# Side-chain swaps in a nanobody against an RlpA family protein

The target is a septal ring lytic transglycosylase of the RlpA family from Chitinophagaceae, possibly a single domain of it.

Target sequence: MLGVSCKPRQHTAPSMPDIGSLGNEVGHAIIIPAILHGLTTASGEKYDSTRYTGAHKSLPFGTKVLVTHTLNGKTVTVKIIDRGLVGSGQVIALSKAAAMKLDTNKIISMPVRVRYQE

Starting nanobody: QVQLVESGGGLVQAGDSLRLSCAASGRSFKFYWMGWFRQAPGKERERVASIRFDIGTTDYADSVKGRFTISRDNAKRTLYLQMNTLKPEDTAVYYCAAVVDDPEVYWGQGTQVTVSS

Co-folded model of the target and the binder:
Amino acid sequence: MLGVSCKPRQHTAPSMPDIGSLGNEVGHAIIIPAILHGLTTASGEKYDSTRYTGAHKSLPFGTKVLVTHTLNGKTVTVKIIDRGLVGSGQVIALSKAAAMKLDTNKIISMPVRVRYQE
Amino acid sequence: QVQLVESGGGLVQAGDSLRLSCAASGRSFKFYWMGWFRQAPGKERERVASIRFDIGTTDYADSVKGRFTISRDNAKRTLYLQMNTLKPEDTAVYYCAAVVDDPEVYWGQGTQVTVSS
Repeated sequence: MLGVSCKPRQHTAPSMPDIGSLGNEVGHAIIIPAILHGLTTASGEKYDSTRYTGAHKSLPFGTKVLVTHTLNGKTVTVKIIDRGLVGSGQVIALSKAAAMKLDTNKIISMPVRVRYQE
Repeated sequence: QVQLVESGGGLVQAGDSLRLSCAASGRSFKFYWMGWFRQAPGKERERVASIRFDIGTTDYADSVKGRFTISRDNAKRTLYLQMNTLKPEDTAVYYCAAVVDDPEVYWGQGTQVTVSS
């Protein structure tokens, strides 16, 4: 039903995500700089680099997101707790712990696919 | 890229005030976060105050709450730290830092603040 499209049903219960992209995004993940550890995020939670969390431009806070590294196939599920992704081509910012699950090298940016986990 | 230059440091007496400035230059589309850090002799660098640009939230170290105020002037691309009721314990090199629309963290070279008894 919503197959492709993500929108249109005005009478649908509000369980559908209310964001600019649904289901599947491809781009780059960046690692949230360590300097931000302990600081309050847009959700009101503090950023803890040891937890599996992320920042996304529009997904509701608390959304669980499956992140797949497109070159090595590794995955991690993160909870969205912040906004503040900047720059073209970047789809998510990941906590250090989440980034390490995808690639243990010192990588600043990595190619990913982001999907909602339902 | 982005360069940060601090100014406004100096030698003052306990109880005095100082205002630090951090001027940003270079090309940047969007600042995400900026902050002030300090490092006293023999100590680790510590965060003093910071501001999130997108949500306006400020954070202060407990040791400076009520005495220091972070602010900014977007037109001048300048971050400020108003430091009131200075104490000898505030003696340190003060650094400005910024996070922009890339994962890089930019640092200034620092400005010395010395507070005598």

The site combines a hydrophobic patch (target Pro33, Ile35, Leu36 and Leu39) with the acidic target Asp82. Binder Trp33, Phe37, Val99, Val105 and Trp107 cover the patch, while binder Tyr32 and Arg52 meet the acid.

All structures and outcomes here are computed predictions, and real binding may differ. Each candidate is built from, and compared with, the best design so far, called the reference. Swaps are always in the binder.

## Asp54 to Glu, Ile55 to Asn, Asp101 to Trp, Pro103 to Val

Ile55 rests on target Ala42, Asp54 grazes target Arg83, and Asp101 has no stable partner. Pro103 skims target Ile30, Ile31, Pro33 and Ile108. The candidate ranks lower. Val103 settles against target Ile30, Pro33 and Leu85, but Asn55 loses its contact, which may outweigh that gain.

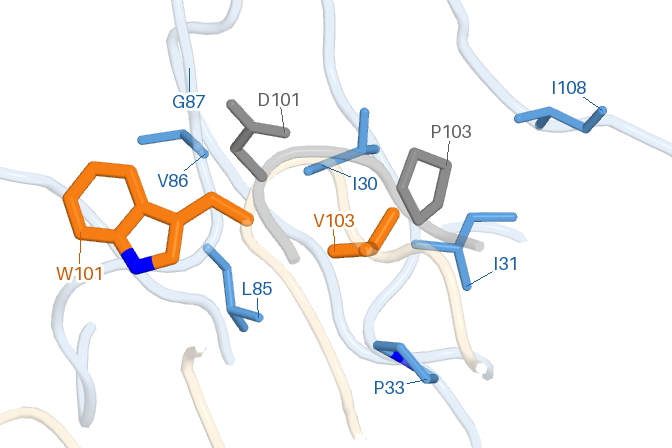
Pro103 to Val and Asp101 to Trp (old side chains gray, new orange) near target Ile30, Pro33, Leu85 and Val86 (blue). The close-ups each come from a single predicted structure, whose polar contacts are dashed; the discussion ignores those that don't recur across predictions.

## Ile55 to Val, Val99 to Thr, Asp101 to Glu, Val105 to Glu

Both CDR3 valines touch target Pro33, and Val105 also meets target Ile35. Ile55 contacts target Ala42, and Asp101 is free. This candidate underperforms badly in silico, with no reliable pose. Polar groups probably suit the hydrophobic patch poorly.

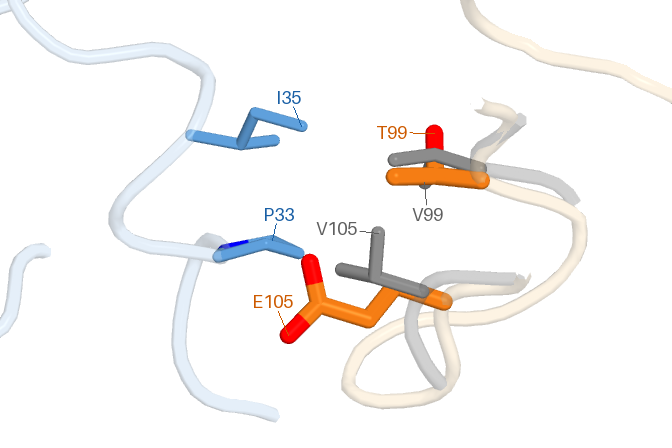
Val105 to Glu and Val99 to Thr, overlaid on the reference pose, beside target Pro33 and Ile35.

## Arg52 to Tyr, Asp59 to Ser, Val99 to Ile, Asp102 to Arg

Arg52 in CDR2 forms a salt bridge with target Asp82. Asp59 touches target Leu39, Val99 touches target Pro33, and Asp102 is free. By the model, binding is far less likely, and no dependable pose emerges. Losing the charge pair is one plausible cause.

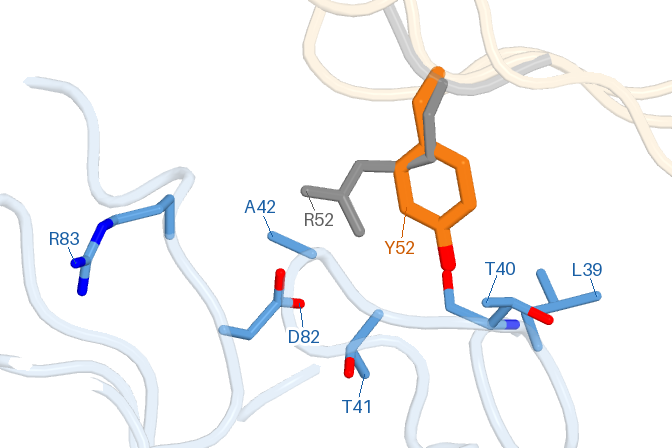
Arg52 to Tyr, overlaid on the reference pose, near target Ala42, Asp82 and Arg83.

## Asp101 to Ser, Asp102 to Ser, Pro103 to Phe

Neither CDR3 aspartate holds a contact, and Pro103 only skims the surface around target Ile30. The candidate ranks higher and becomes the reference. Phe103 nestles among target Ile30, Ile32, Pro33 and Ala93, while Ser101 meets target Val86. The ring probably covers nonpolar surface beyond proline's reach, though removing two negative charges may also help.

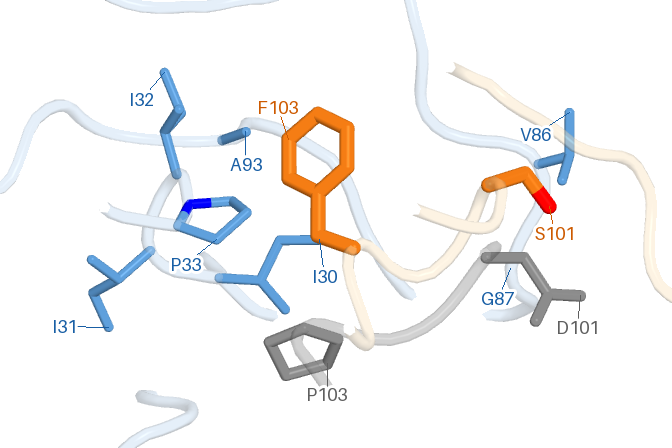
Pro103 to Phe and Asp101 to Ser with target Ile30, Ile32, Pro33, Val86 and Ala93.

## Tyr32 to Leu, Arg52 to Ser, Ser101 to Ile, Phe103 to Ile

Tyr32 hydrogen-bonds to target Asp82 and the backbone of target Arg83. Arg52 supplies the salt bridge, and Ser101 and Phe103 hold their new contacts. The result ranks far lower and cannot be placed reliably, perhaps because the bridge and the Phe103 ring disappear together.

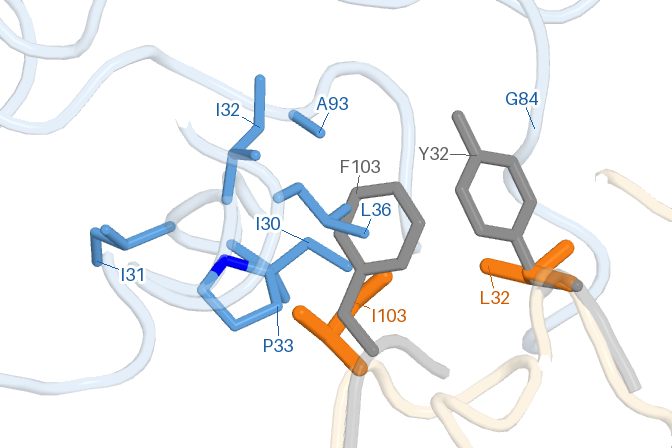
Phe103 to Ile and Tyr32 to Leu, overlaid on the reference pose, near target Ile32, Pro33, Leu36 and Gly84.

## Phe29 to Ser

Phe29 in CDR1 makes no lasting target contact. The swap outperforms the reference in silico and is carried forward. Ser29 makes none either, so contacts do not explain the gain.

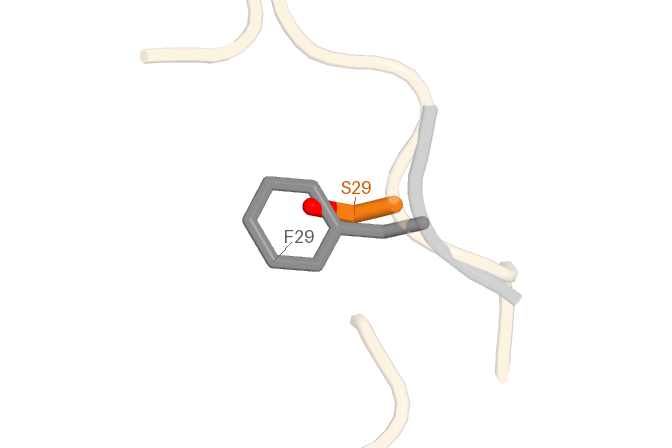
Phe29 to Ser, with no target residue close enough to draw.

## Ser28 to Thr

Neighboring Ser28 also lies off the interface. The ranking is essentially unchanged, and serine stays. Thr28 likewise finds no partner.

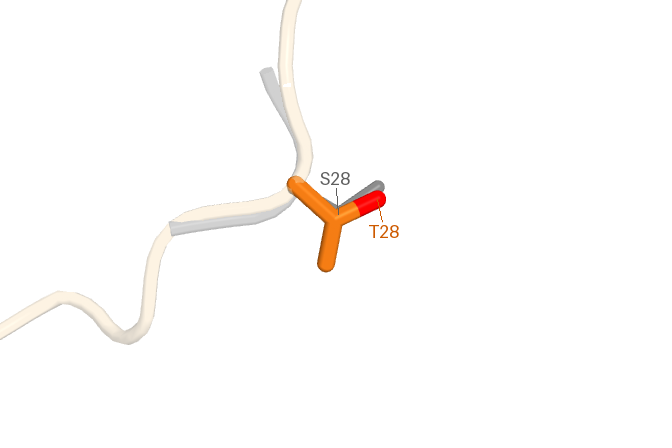
Ser28 to Thr, with no target residue in range.

## Ser50 to Thr

Ser50 in CDR2 grazes target Leu39. The candidate is less likely to bind, by the model. Thr50 still only grazes it. Binder Phe103 gains contacts, but binder Ile55 leaves target Ala42 and binder Tyr32 loses its bond to target Arg83. The added methyl may nudge the binder out of position.

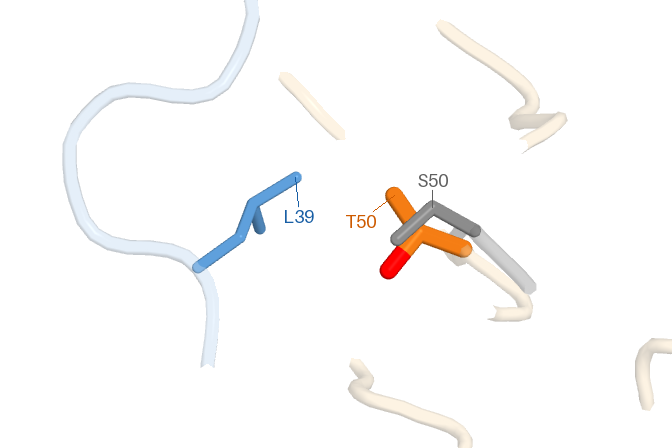
Ser50 to Thr beside target Leu39.

## Tyr32 to Asn, Arg52 to Asn, Phe103 to Leu, Val105 to Ile

Tyr32 and Arg52 engage target Asp82, while Phe103 and Val105 share target Pro33. This combination underperforms heavily in silico. Neither asparagine holds the acid, and Leu103 loses target Ile32 and Ala93. Both the polar and the nonpolar anchors appear weakened.

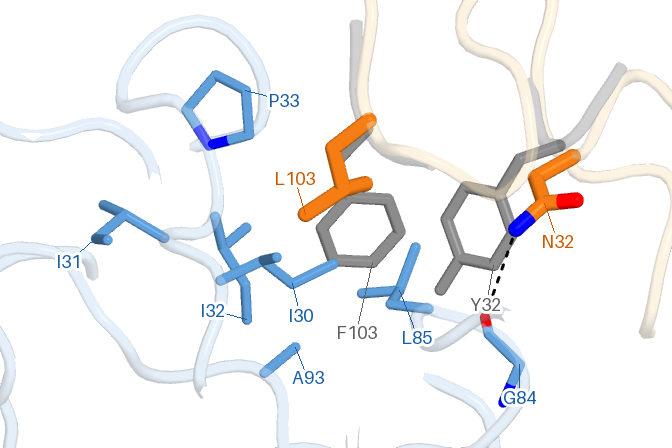
Phe103 to Leu and Tyr32 to Asn with target Ile30, Pro33, Gly84 and Ala93.

## Val99 to Arg

Val99 lies against target Pro33. This single swap ranks far lower. Arg99 merely brushes target Ile30 and Gln90, binder Trp33 loses target Ile35, and binder Tyr32 loses target Leu36 and Asp82. A long, charged side chain seems to disrupt the hydrophobic center.

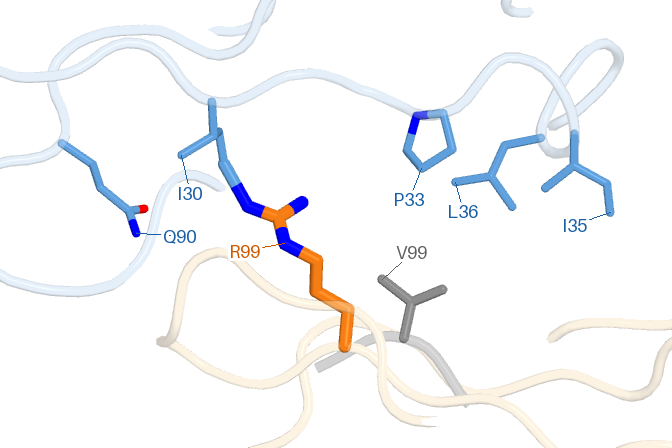
Val99 to Arg among target Ile30, Pro33, Ile35, Leu36 and Gln90.

## Ser50 to Thr, Arg52 to Ser, Asp59 to Glu, Phe103 to Tyr

Ser50 and Asp59 border target Leu39, Arg52 pairs with target Asp82, and Phe103 sits by target Ala93. The candidate underperforms in silico. Tyr103 packs broadly and hydrogen-bonds to target Asp82 and Arg83, and Glu59 bonds to target Thr40. These gains apparently cannot offset the missing salt bridge and Thr50, which was unfavorable alone.

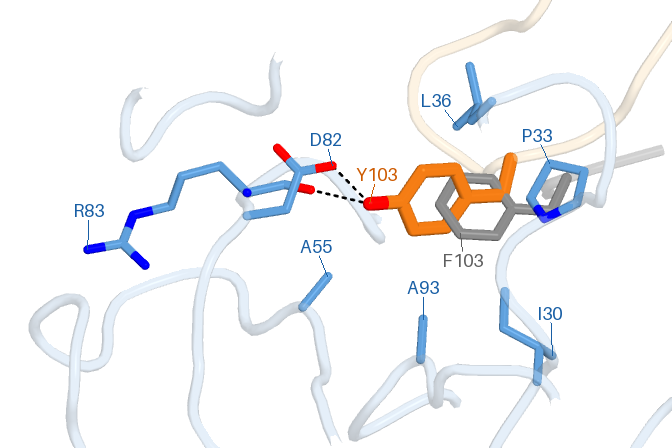
Phe103 to Tyr with target Pro33, Leu36, Asp82, Arg83 and Ala93.

## Val105 to Ile

Val105 covers target Pro33 and Ile35. By the model, the swap makes binding less likely. Ile105 keeps both partners, but binder Val99 loses target Pro33, suggesting that the extra bulk crowds it out.

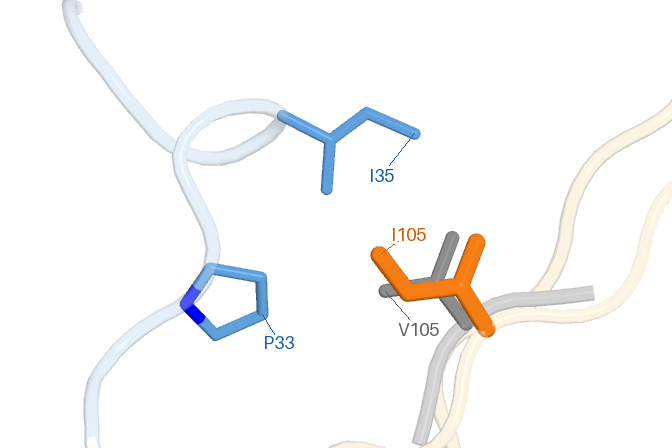
Val105 to Ile against target Pro33 and Ile35.

## Ser50 to Gly, Ser101 to Thr, Phe103 to Arg

Ser50 grazes target Leu39, Ser101 meets target Val86, and Phe103 spans target Ile30, Ile32, Pro33 and Ala93. The candidate ranks about level, and the reference stays. Arg103 lies along target Ile30, Pro33 and Ile108 and bonds to the backbone of target Ile31. Its long aliphatic stem may partly stand in for the ring.

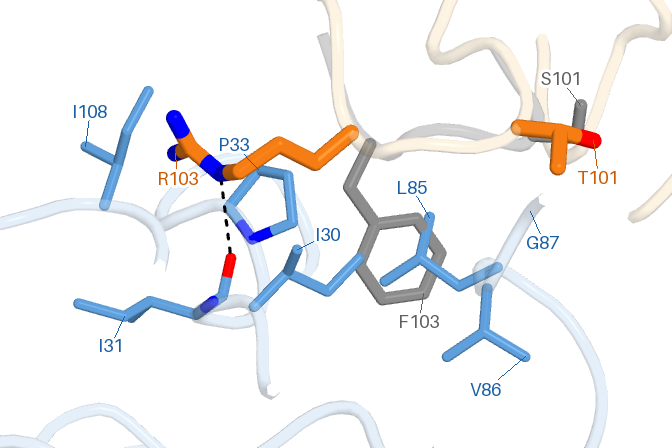
Phe103 to Arg and Ser101 to Thr with target Ile30, Ile31, Pro33, Val86 and Ile108.

## Trp33 to Tyr, Arg52 to Tyr, Ile55 to Thr, Ser101 to Asn

Trp33 covers target Ile35, Leu36 and Leu39. The other three meet target Asp82, Ala42 and Val86, respectively. The model finds this candidate far less likely to bind. It docks differently, with both tyrosines on target Pro33, possibly because the broad indole and the salt bridge help set the orientation.

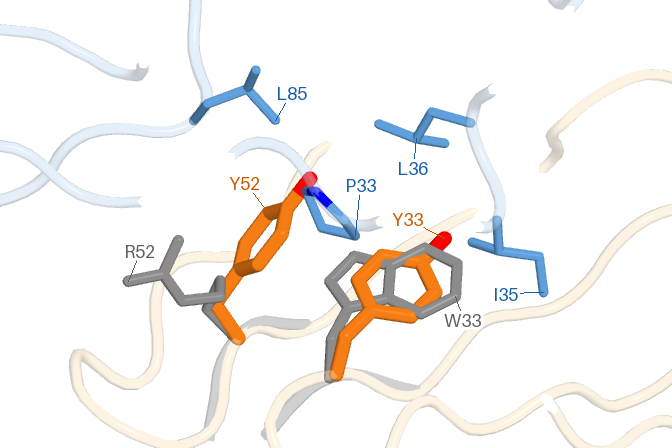
Arg52 to Tyr and Trp33 to Tyr, with the old binder overlaid on the new pose, near target Pro33, Ile35 and Leu85.

## Tyr32 to Ile, Asp59 to Phe, Ser101 to Gly, Phe103 to Ile

Tyr32 bonds to target Asp82, Asp59 touches target Leu39, Ser101 meets target Val86, and Phe103 fills its nonpolar niche. The candidate ranks far lower. The pose changes, Phe59 lands on target Gly84, and the other swapped residues lose contact. Weaker CDR3 anchoring may contribute.

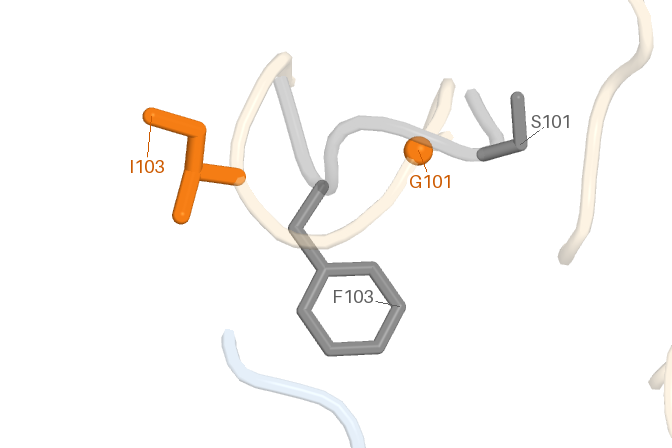
Phe103 to Ile and Ser101 to Gly, with the old binder overlaid on the new pose and no target residue in range.

## Tyr32 to Ile, Ser50 to Gly, Gly56 to Asp, Thr57 to Val

Tyr32 touches target Leu36 and bonds to target Asp82 and Arg83. Ser50 grazes target Leu39, while Gly56 and Thr57 are free. The candidate outperforms in silico and becomes the reference.

Of the new residues, only Val57 brushes the target, at Thr40. Elsewhere, binder Val99 gains target Ile35 and binder Phe103 gains target Leu85, though binder Ser101 leaves target Val86. Smaller side chains at 32 and 50 may let CDR3 seat better, but no swap is isolated.

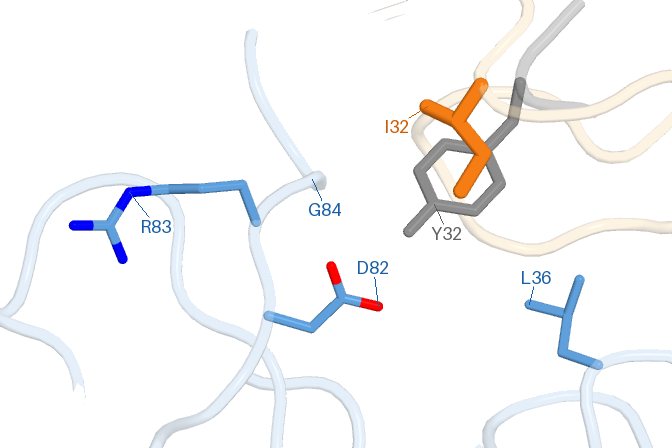
Tyr32 to Ile near target Leu36, Asp82, Arg83 and Gly84.

## Val57 to Thr, Val100 to Asp, Ser102 to Asp, Phe103 to Pro

Phe103 now contacts target Ile32, Pro33, Leu36, Ala55, Leu85 and Ala93. Val57 and Ser102 touch the target lightly, and Val100 is free. Binding is far less likely, by the model. Pro103 retains only target Pro33, and binder Val99 loses target Ile35. The emptied niche is a likely cause, perhaps compounded by the added charges.

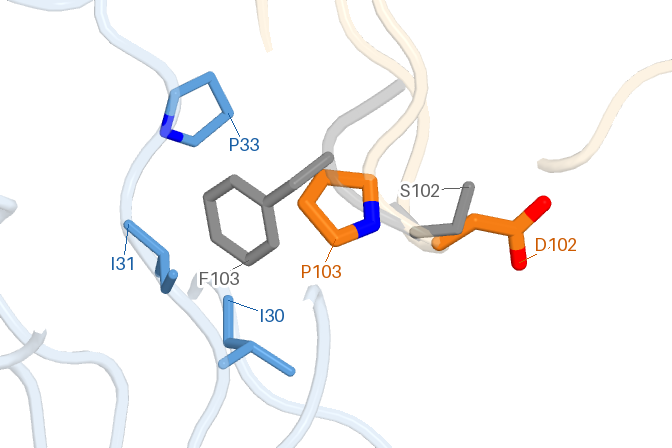
Phe103 to Pro and Ser102 to Asp, with the old binder overlaid on the new pose, near target Ile30, Ile31 and Pro33.

## The resulting design

The best design ranks far higher than the start. It carries Phe29 to Ser, Tyr32 to Ile, Ser50 to Gly, Gly56 to Asp, Thr57 to Val, Asp101 to Ser, Asp102 to Ser and Pro103 to Phe.

Final sequence: QVQLVESGGGLVQAGDSLRLSCAASGRSSKFIWMGWFRQAPGKERERVAGIRFDIDVTDYADSVKGRFTISRDNAKRTLYLQMNTLKPEDTAVYYCAAVVSSFEVYWGQGTQVTVSS

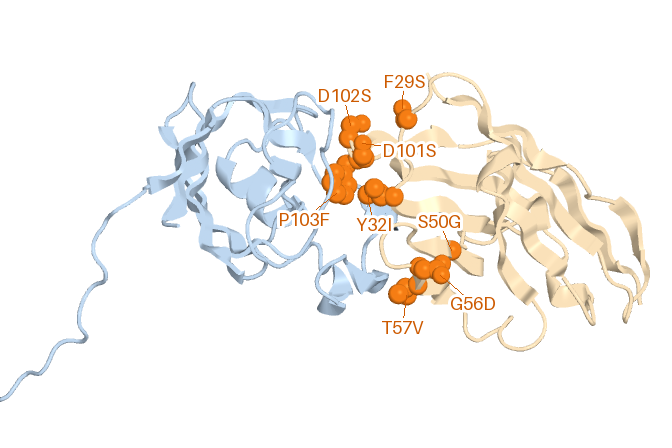
The final complex, with the target pale blue, the binder pale orange and changed side chains as orange spheres.

## What this target wants

The predictions favor nonpolar cover over target Pro33, Ile35, Leu36 and Leu39, supplied by binder Trp33, Phe37 and Trp107 and by compact valines at 99 and 105. Binder position 103 does best with a far-reaching side chain: phenylalanine is retained, and arginine is tolerated in one combination.

Binder Arg52 pairs with target Asp82, and binder Ile55 rests on target Ala42. Every candidate replacing either ranks lower, although neither is swapped alone. Binder Ser101 adds a backbone hydrogen bond to target Leu85, while the hydrogen bonds of binder Tyr32 appear dispensable.

In the binder, the predictions disfavor arginine at 99, extra bulk at 50 or 105, and combinations that shrink 103 or make the two valines polar. New contacts tend not to pay when they displace these anchors.